A phenylalanine on a helix of our target sits in the middle of the site we are looking at, with charged residues along the same helix and a strand running nearby. The target is an Lrp/AsnC family transcriptional regulator from Weeksellaceae.

Here is its sequence: MFVEIELDTDKIEFIDEIERTFSKVPQIQQCYYVTGEVDFVLVMVVNTMQEYELLTRQLFFSNTNIKRFKTFVNMHTVKNGLQIPIPGK

And here is our starting binder, a nanobody of 118 residues: EVQLVESGGGLVQPGRSLTLSCAASGFTGEAFLEGWYRQAPGKQRELVAAISKVGTTYADSVKGRFTISRDNAKNSIYLQMNSLRPEDTALYYCARLDYNGTWLERVWGQGTQVTVSS

Computed backbone of the complex, before any changes:
Amino acid sequence: MFVEIELDTDKIEFIDEIERTFSKVPQIQQCYYVTGEVDFVLVMVVNTMQEYELLTRQLFFSNTNIKRFKTFVNMHTVKNGLQIPIPGK
Amino acid sequence: EVQLVESGGGLVQPGRSLTLSCAASGFTGEAFLEGWYRQAPGKQRELVAAISKVGTTYADSVKGRFTISRDNAKNSIYLQMNSLRPEDTALYYCARLDYNGTWLERVWGQGTQVTVSS
């Protein structure tokens, strides 16, 4: 799953707190602090949608600075690799 | 327009009880999460109690004294506060987490003051 997150603050101490919180959640396998309309983009891996709903409730419950989430369910993976391109190929 | 309106705050003596109410209007569908938060002067806003279709959760400091409940017919949540203590003095907010299309978004109420003092 891909999750876009908007915060209601841009203060560095709250951003640092959110980063620490997200880094401790095993189901959040990737977490990016980004530029643009949203503040974070997450890659979450869960076993069931019920697990995702419980985790989402806990994250909103414990983090008053999270304004909103947008969730994208992965239909299938087209490509998911990071490789340094080799010159001459 | 979506709106949450708290009521029921006031000044009470220690050991007494209050019931807070939060009426929701303008929302469509079922709430994903609803809850009560409080903020004392000079402190961060903290969770008090939350309710969803999967159950309830309470802060340790209020467990056994406070009860959150929901009335679906009135589209309202309540906080029954028993055995009130001076440290429960705070501005109490309700919050609701709901879909507004593709976003899961939190909406806050304006707050109602609870003061517990002799």

Every structure and binding effect here is computed, not measured. Numbering runs sequentially along each chain, with no antibody scheme. Each mutant is built on and compared with the reference, meaning the best design so far.

## Mutant 1: position 32

We begin with Phe32 to Ile, in the binder's CDR1, and the mutation is predicted to be roughly neutral for affinity. The phenylalanine lies against the target's Glu53, Thr56 and Arg57, and its backbone hydrogen-bonds to that arginine. The isoleucine cannot be placed reliably, so contacts do not explain the tie. We keep the starting design.

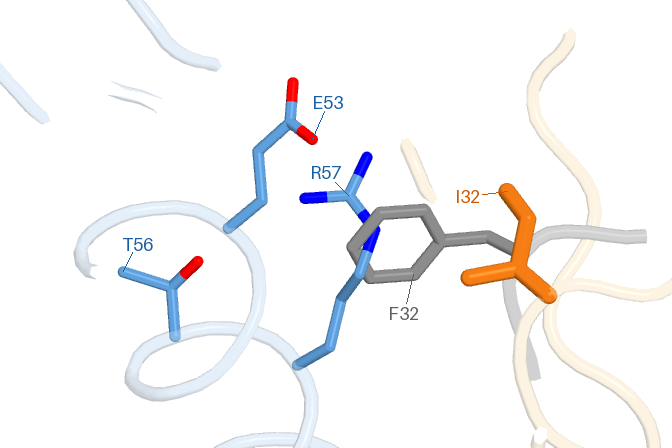
Phe32 to Ile, with the old side chain in gray, the new one in orange, and target residues Glu53, Thr56 and Arg57 in blue. In every panel, a dashed line is a polar contact in that particular model; only those that persist from model to model count as bonds in the text.

## Mutant 2: position 32

Next is Phe32 to Thr, with essentially no predicted change from the reference. Threonine gives up the ring's packing on the helix and only grazes target Arg57, while the binder's Arg106 gains a hydrogen bond to the backbone of target Ile66. Either that bond compensates, or the ring contributes little. Phe32 stays.

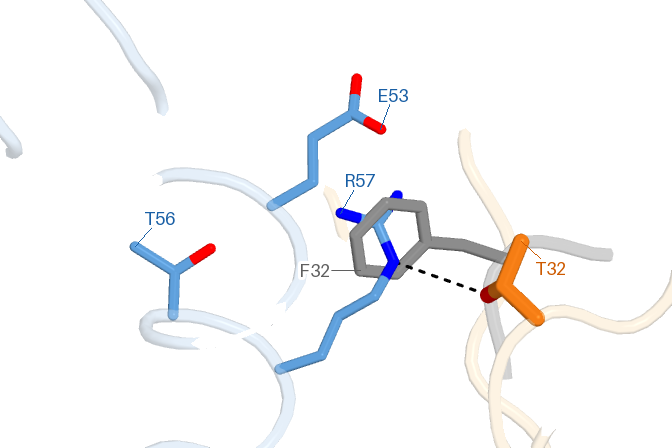
Phe32 to Thr, beside target Glu53, Thr56 and Arg57.

## Mutant 3: three tyrosines in CDR3

Now we assess Thr102 to Tyr, Leu104 to Tyr and Arg106 to Tyr, and this mutant is predicted to bind less strongly than the reference. Originally, Thr102 touches target Lys70, and Leu104 pairs backbone to backbone with target Phe69. Arg106 pairs likewise with target Lys67 and also hydrogen-bonds to the target backbone at Phe60, Asn63 and Thr64. Losing the arginine is a plausible cause, but we have three mutations and no dependable structure. None is kept.

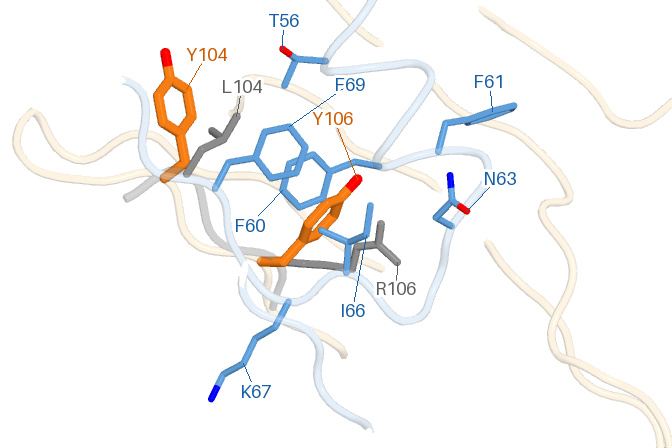
Arg106 to Tyr and Leu104 to Tyr, laid onto the reference pose near target Phe60, Phe61, Asn63, Lys67 and Phe69.

## Mutant 4: positions 50, 102 and 103

With Ala50 to Ile, Thr102 to Gln and Trp103 to Glu, the computed interface is likely worse than the reference's. Ala50, in CDR2, normally meets our central phenylalanine, target Phe61. Thr102 touches target Lys70, and Trp103 spreads across the target's Glu4, Val38, Arg68, Phe69 and Lys70. The mutant's pose is uncertain; crowding at position 50 or losing the broad ring could each be costly. We set it aside.

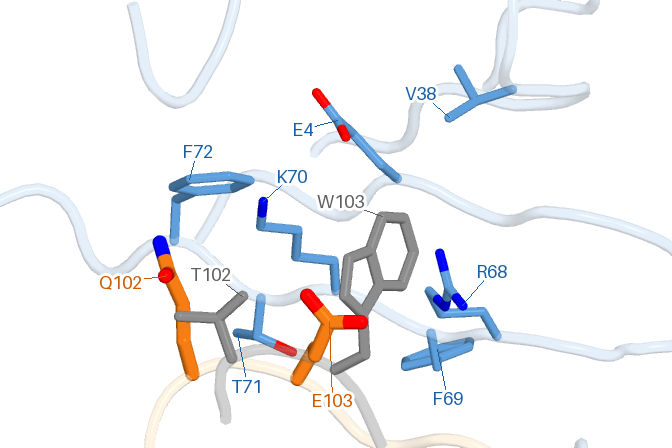
Trp103 to Glu and Thr102 to Gln, with target Glu4, Val38 and Arg68 through Phe72.

## Mutant 5: position 32

In the presence of Phe32 to Ser, predicted binding appears unaffected. Serine keeps no lasting contact with the target helix, and the binder's Trp108 also slips off target Thr64. That suggests the ring at position 32 is dispensable in this background. The reference stands.

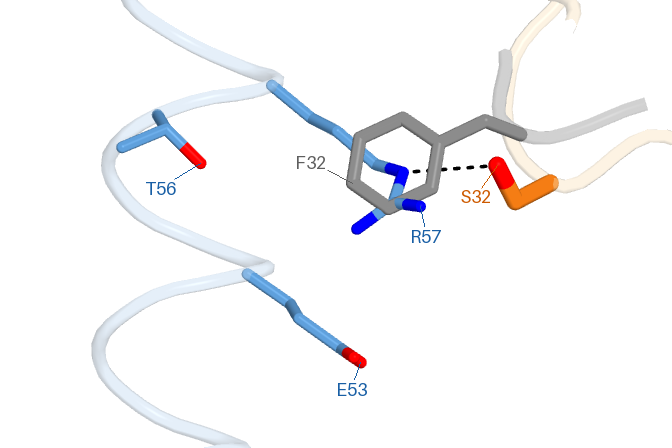
Phe32 to Ser, facing target Glu53, Thr56 and Arg57.

## Mutant 6: positions 52, 57 and 105

Ser52 to Thr, Thr57 to Met and Glu105 to Asp are together predicted to reduce affinity. The original residues rest against the target's Arg57, Phe61 and Arg68, respectively. Two mutations add bulk in CDR2, and the third shortens an acid's reach toward an arginine. Without a reliable pose we cannot say which matters, and we keep none.

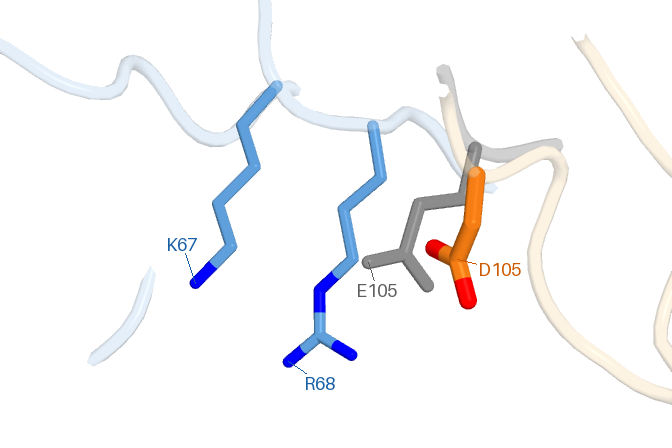
Glu105 to Asp, near target Lys67 and Arg68.

## Mutant 7: positions 33, 57 and 105

Next come Leu33 to Phe, Thr57 to Met and Glu105 to Trp, a predicted step back from the reference. Leu33 ordinarily nestles against target Arg57 and Phe61, while Thr57 meets that same phenylalanine and Glu105 meets target Arg68. Every replacement is larger, so crowding is a reasonable guess, though there is no trustworthy structure to check. The reference is unchanged.

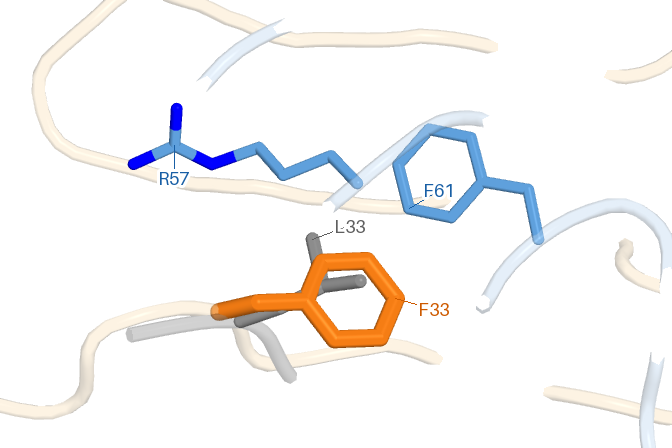
Leu33 to Phe, beside target Arg57 and Phe61.

## Mutant 8: position 106

Here we assess Arg106 to Phe alone, and the mutant is expected to bind less strongly. The arginine hydrogen-bonds to the target backbone at Phe60, Asn63 and Thr64, where the helix gives way to a loop. Helix ends like this expose carbonyl oxygens, and a phenyl ring has no donor to offer them. That probably explains the loss, although the new pose is unresolved. Arg106 stays.

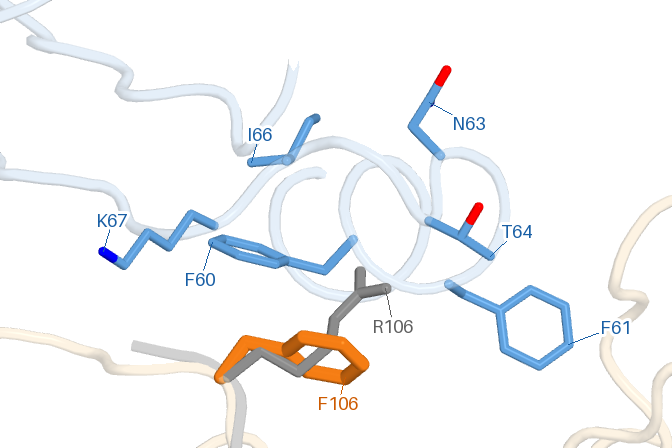
Arg106 to Phe, laid onto the reference pose among target Phe60, Phe61, Asn63, Thr64, Ile66 and Lys67.

## Mutant 9: position 32

For Phe32 to Lys, the modelled interface is likely on a par with the reference's. Lysine merely brushes target Glu53 and Arg57, where the ring had packed, and the binder's Trp108 again loses target Thr64. The position seems to tolerate branched, small polar and charged side chains alike. With nothing gained, we retain phenylalanine.

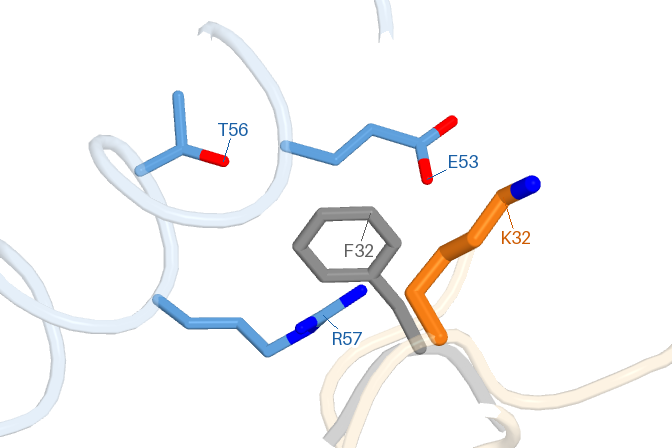
Lys replacing Phe32, next to target Glu53, Thr56 and Arg57.

## Mutant 10: position 103

With Trp103 to Gln in place, predicted binding appears diminished. Tryptophan covers the target strand from Arg68 to Lys70 and reaches Glu4 and Val38. Glutamine finds no convincing placement, and presumably offers too little nonpolar surface for this patch. We keep the tryptophan.

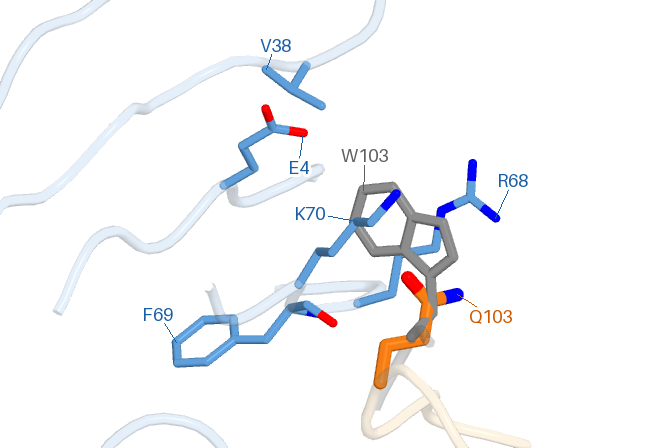
Trp103 to Gln, laid onto the reference pose against target Glu4, Val38, Arg68, Phe69 and Lys70.

## Mutant 11: position 103

Trp103 to Leu is predicted to be about neutral for affinity. Of the tryptophan's partners, leucine retains only target Arg68 and Lys70. Meanwhile, the binder's Thr102 gains a backbone pairing with target Thr71, and its Glu105 forms a salt bridge with target Arg68. Compare this with glutamine: a smaller residue may suffice if it is hydrophobic, perhaps with help from its neighbours. Trp103 remains in the reference.

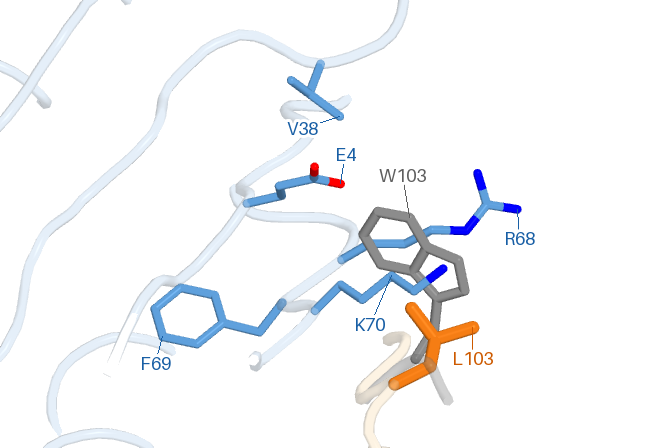
Trp103 to Leu, with target Glu4, Val38, Arg68, Phe69 and Lys70.

## Mutant 12: position 106

Next is Arg106 to Tyr on its own, a computed regression from the reference, so we drop it. We get no firm pose, but a single hydroxyl seems unlikely to replace the arginine's spread of hydrogen bonds to the target backbone. This agrees with the phenylalanine result at the same position.

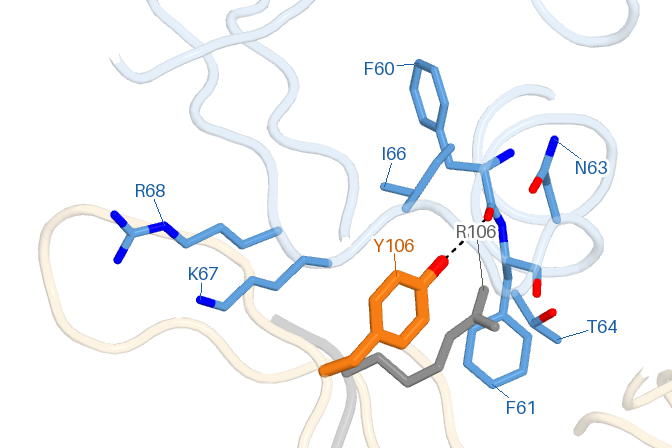
Arg106 to Tyr, near target residues including Phe60, Asn63, Thr64 and Lys67.

## Mutant 13: position 53

We now assess Lys53 to Trp, in CDR2, and the mutant is predicted to bind more strongly than the reference. Lysine hardly reaches target Arg57, whereas tryptophan lies against the target's Met49, Gln50 and Glu53. The binder also gains packing from Val54 to target Gln50 and from Leu47 to target Ser62, plus a hydrogen bond from Ser52 to target Glu53.

In exchange, the binder's Leu97 and Arg106 stop packing against target Phe60, and Arg106 loses its backbone pairing with target Lys67. Covering the start of the helix apparently outweighs those losses. This mutant becomes the reference.

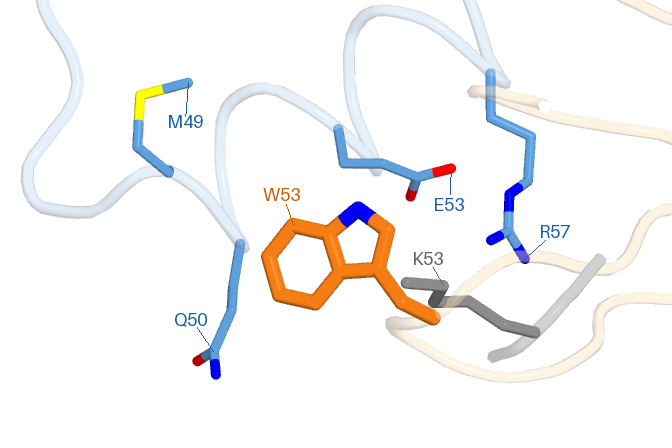
Lys53 to Trp, with target Met49, Gln50, Glu53 and Arg57.

## Mutant 14: position 33

For Leu33 to Trp, the predicted interface is likely far worse than our new reference's. Leucine fits against target Arg57 and Phe61, at the heart of the site. The mutant has no credible pose, so we can only infer that the bulky ring does not fit. The earlier mutant carrying phenylalanine here is consistent with that reading. Leu33 stays.

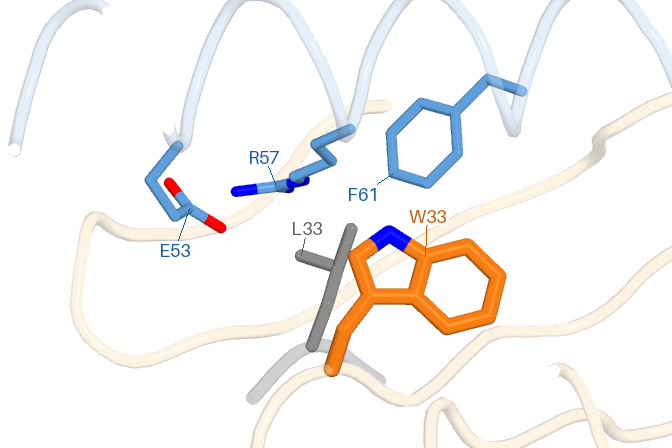
Leu33 to Trp, facing target Glu53, Arg57 and Phe61.

## Mutant 15: position 97

In the presence of Leu97 to Phe, in CDR3, modelled binding appears greatly enhanced. In the current reference, leucine touches target Phe61 and Phe69. Phenylalanine holds both and adds target Phe60. The binder's Phe32 now reaches target Phe69 too, and Arg106 recovers its backbone pairing with target Lys67. The likely explanation is that the new ring completes an aromatic cluster between the target's helix and strand. We carry Phe97 forward alongside Trp53.

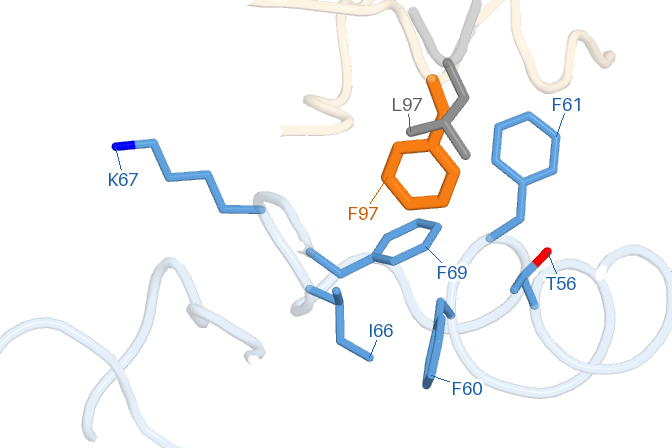
Leu97 to Phe, among target residues including Phe60, Phe61 and Phe69.

## Mutant 16: positions 52, 57 and 102

Ser52 to Gly, Thr57 to Gly and Thr102 to Asp are together predicted to enhance affinity. In the reference, Ser52 hydrogen-bonds to target Glu53 and Arg57, and Thr57 bonds to and lies against that arginine. The glycines make only glancing contact, and the binder's Gly55 loses its backbone bond to the arginine as well. In return, the backbones of Trp53 and Val54 both hydrogen-bond to target Glu53.

Perhaps removing side chains lets CDR2 settle against the helix. Asp102, like the threonine, touches target Lys70, and may add charge attraction. We cannot apportion the credit, and all three mutations enter the reference.

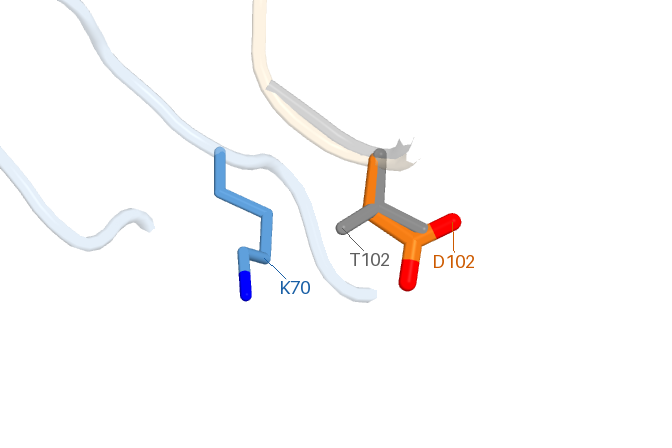
Thr102 to Asp, beside target Lys70.

## Mutant 17: positions 34, 53 and 97

Now take Glu34 to Met, Trp53 to Gln and Phe97 to Ile, a predicted regression from the reference. Position 34 only skims target Phe61 either way. Gln53 preserves the backbone bond to target Glu53 but loses the packing against Gln50, and Ile97 keeps target Phe61 and Phe69 but misses Phe60. The binder's Phe32 trades target Phe69 for target Tyr52. Removing the two rings plausibly explains the decline, though neither is tested alone here. We keep the reference.

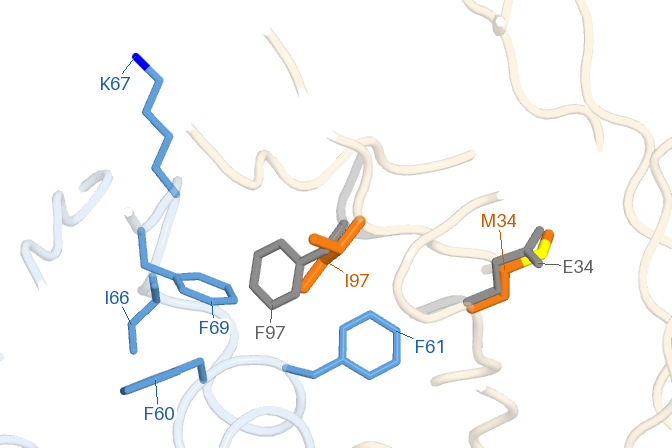
Phe97 to Ile and Glu34 to Met, with target Phe60, Phe61, Ile66, Lys67 and Phe69.

## What this target wants

Our best design overall is mutant 16, carrying Ser52 to Gly, Lys53 to Trp, Thr57 to Gly, Leu97 to Phe and Thr102 to Asp. It is predicted to bind far better than the start, with moderate confidence in the modelled interface.

Here is its sequence: EVQLVESGGGLVQPGRSLTLSCAASGFTGEAFLEGWYRQAPGKQRELVAAIGWVGTGYADSVKGRFTISRDNAKNSIYLQMNSLRPEDTALYYCARFDYNGDWLERVWGQGTQVTVSS

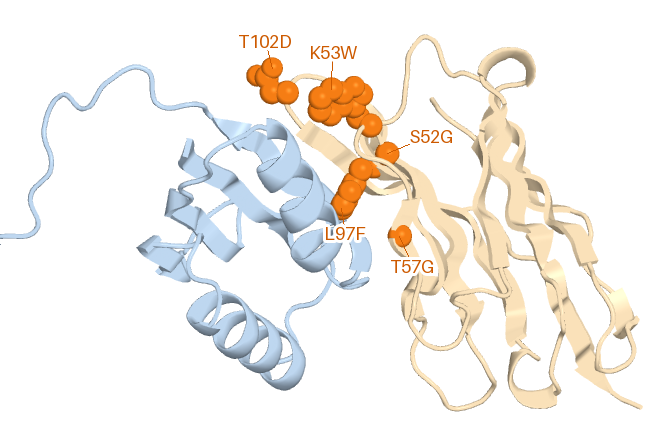
The whole final complex, with the target in pale blue, the binder in pale orange, and side chains that differ from the start as orange spheres.

The predictions favor a binder that surrounds target Phe61 with close-fitting hydrophobic groups. That means phenylalanine at binder position 97, reaching target Phe60 and Phe69 as well, and leucine at 33, supported by the framework's Tyr37 and Leu47. They favor tryptophan at 53 at one end of the target helix, and arginine at 106 to bond with the backbone at the other. Along the target strand, where Leu104 pairs through its backbone, they favor a hydrophobic residue at 103, either tryptophan or leucine. Glycines at 52 and 57 and aspartate at 102 are supported only as a set.

Binder position 32 looks permissive, at least in the starting background. What the predictions advise against is extra bulk at 33, a polar residue at 103, and an aromatic ring in place of Arg106.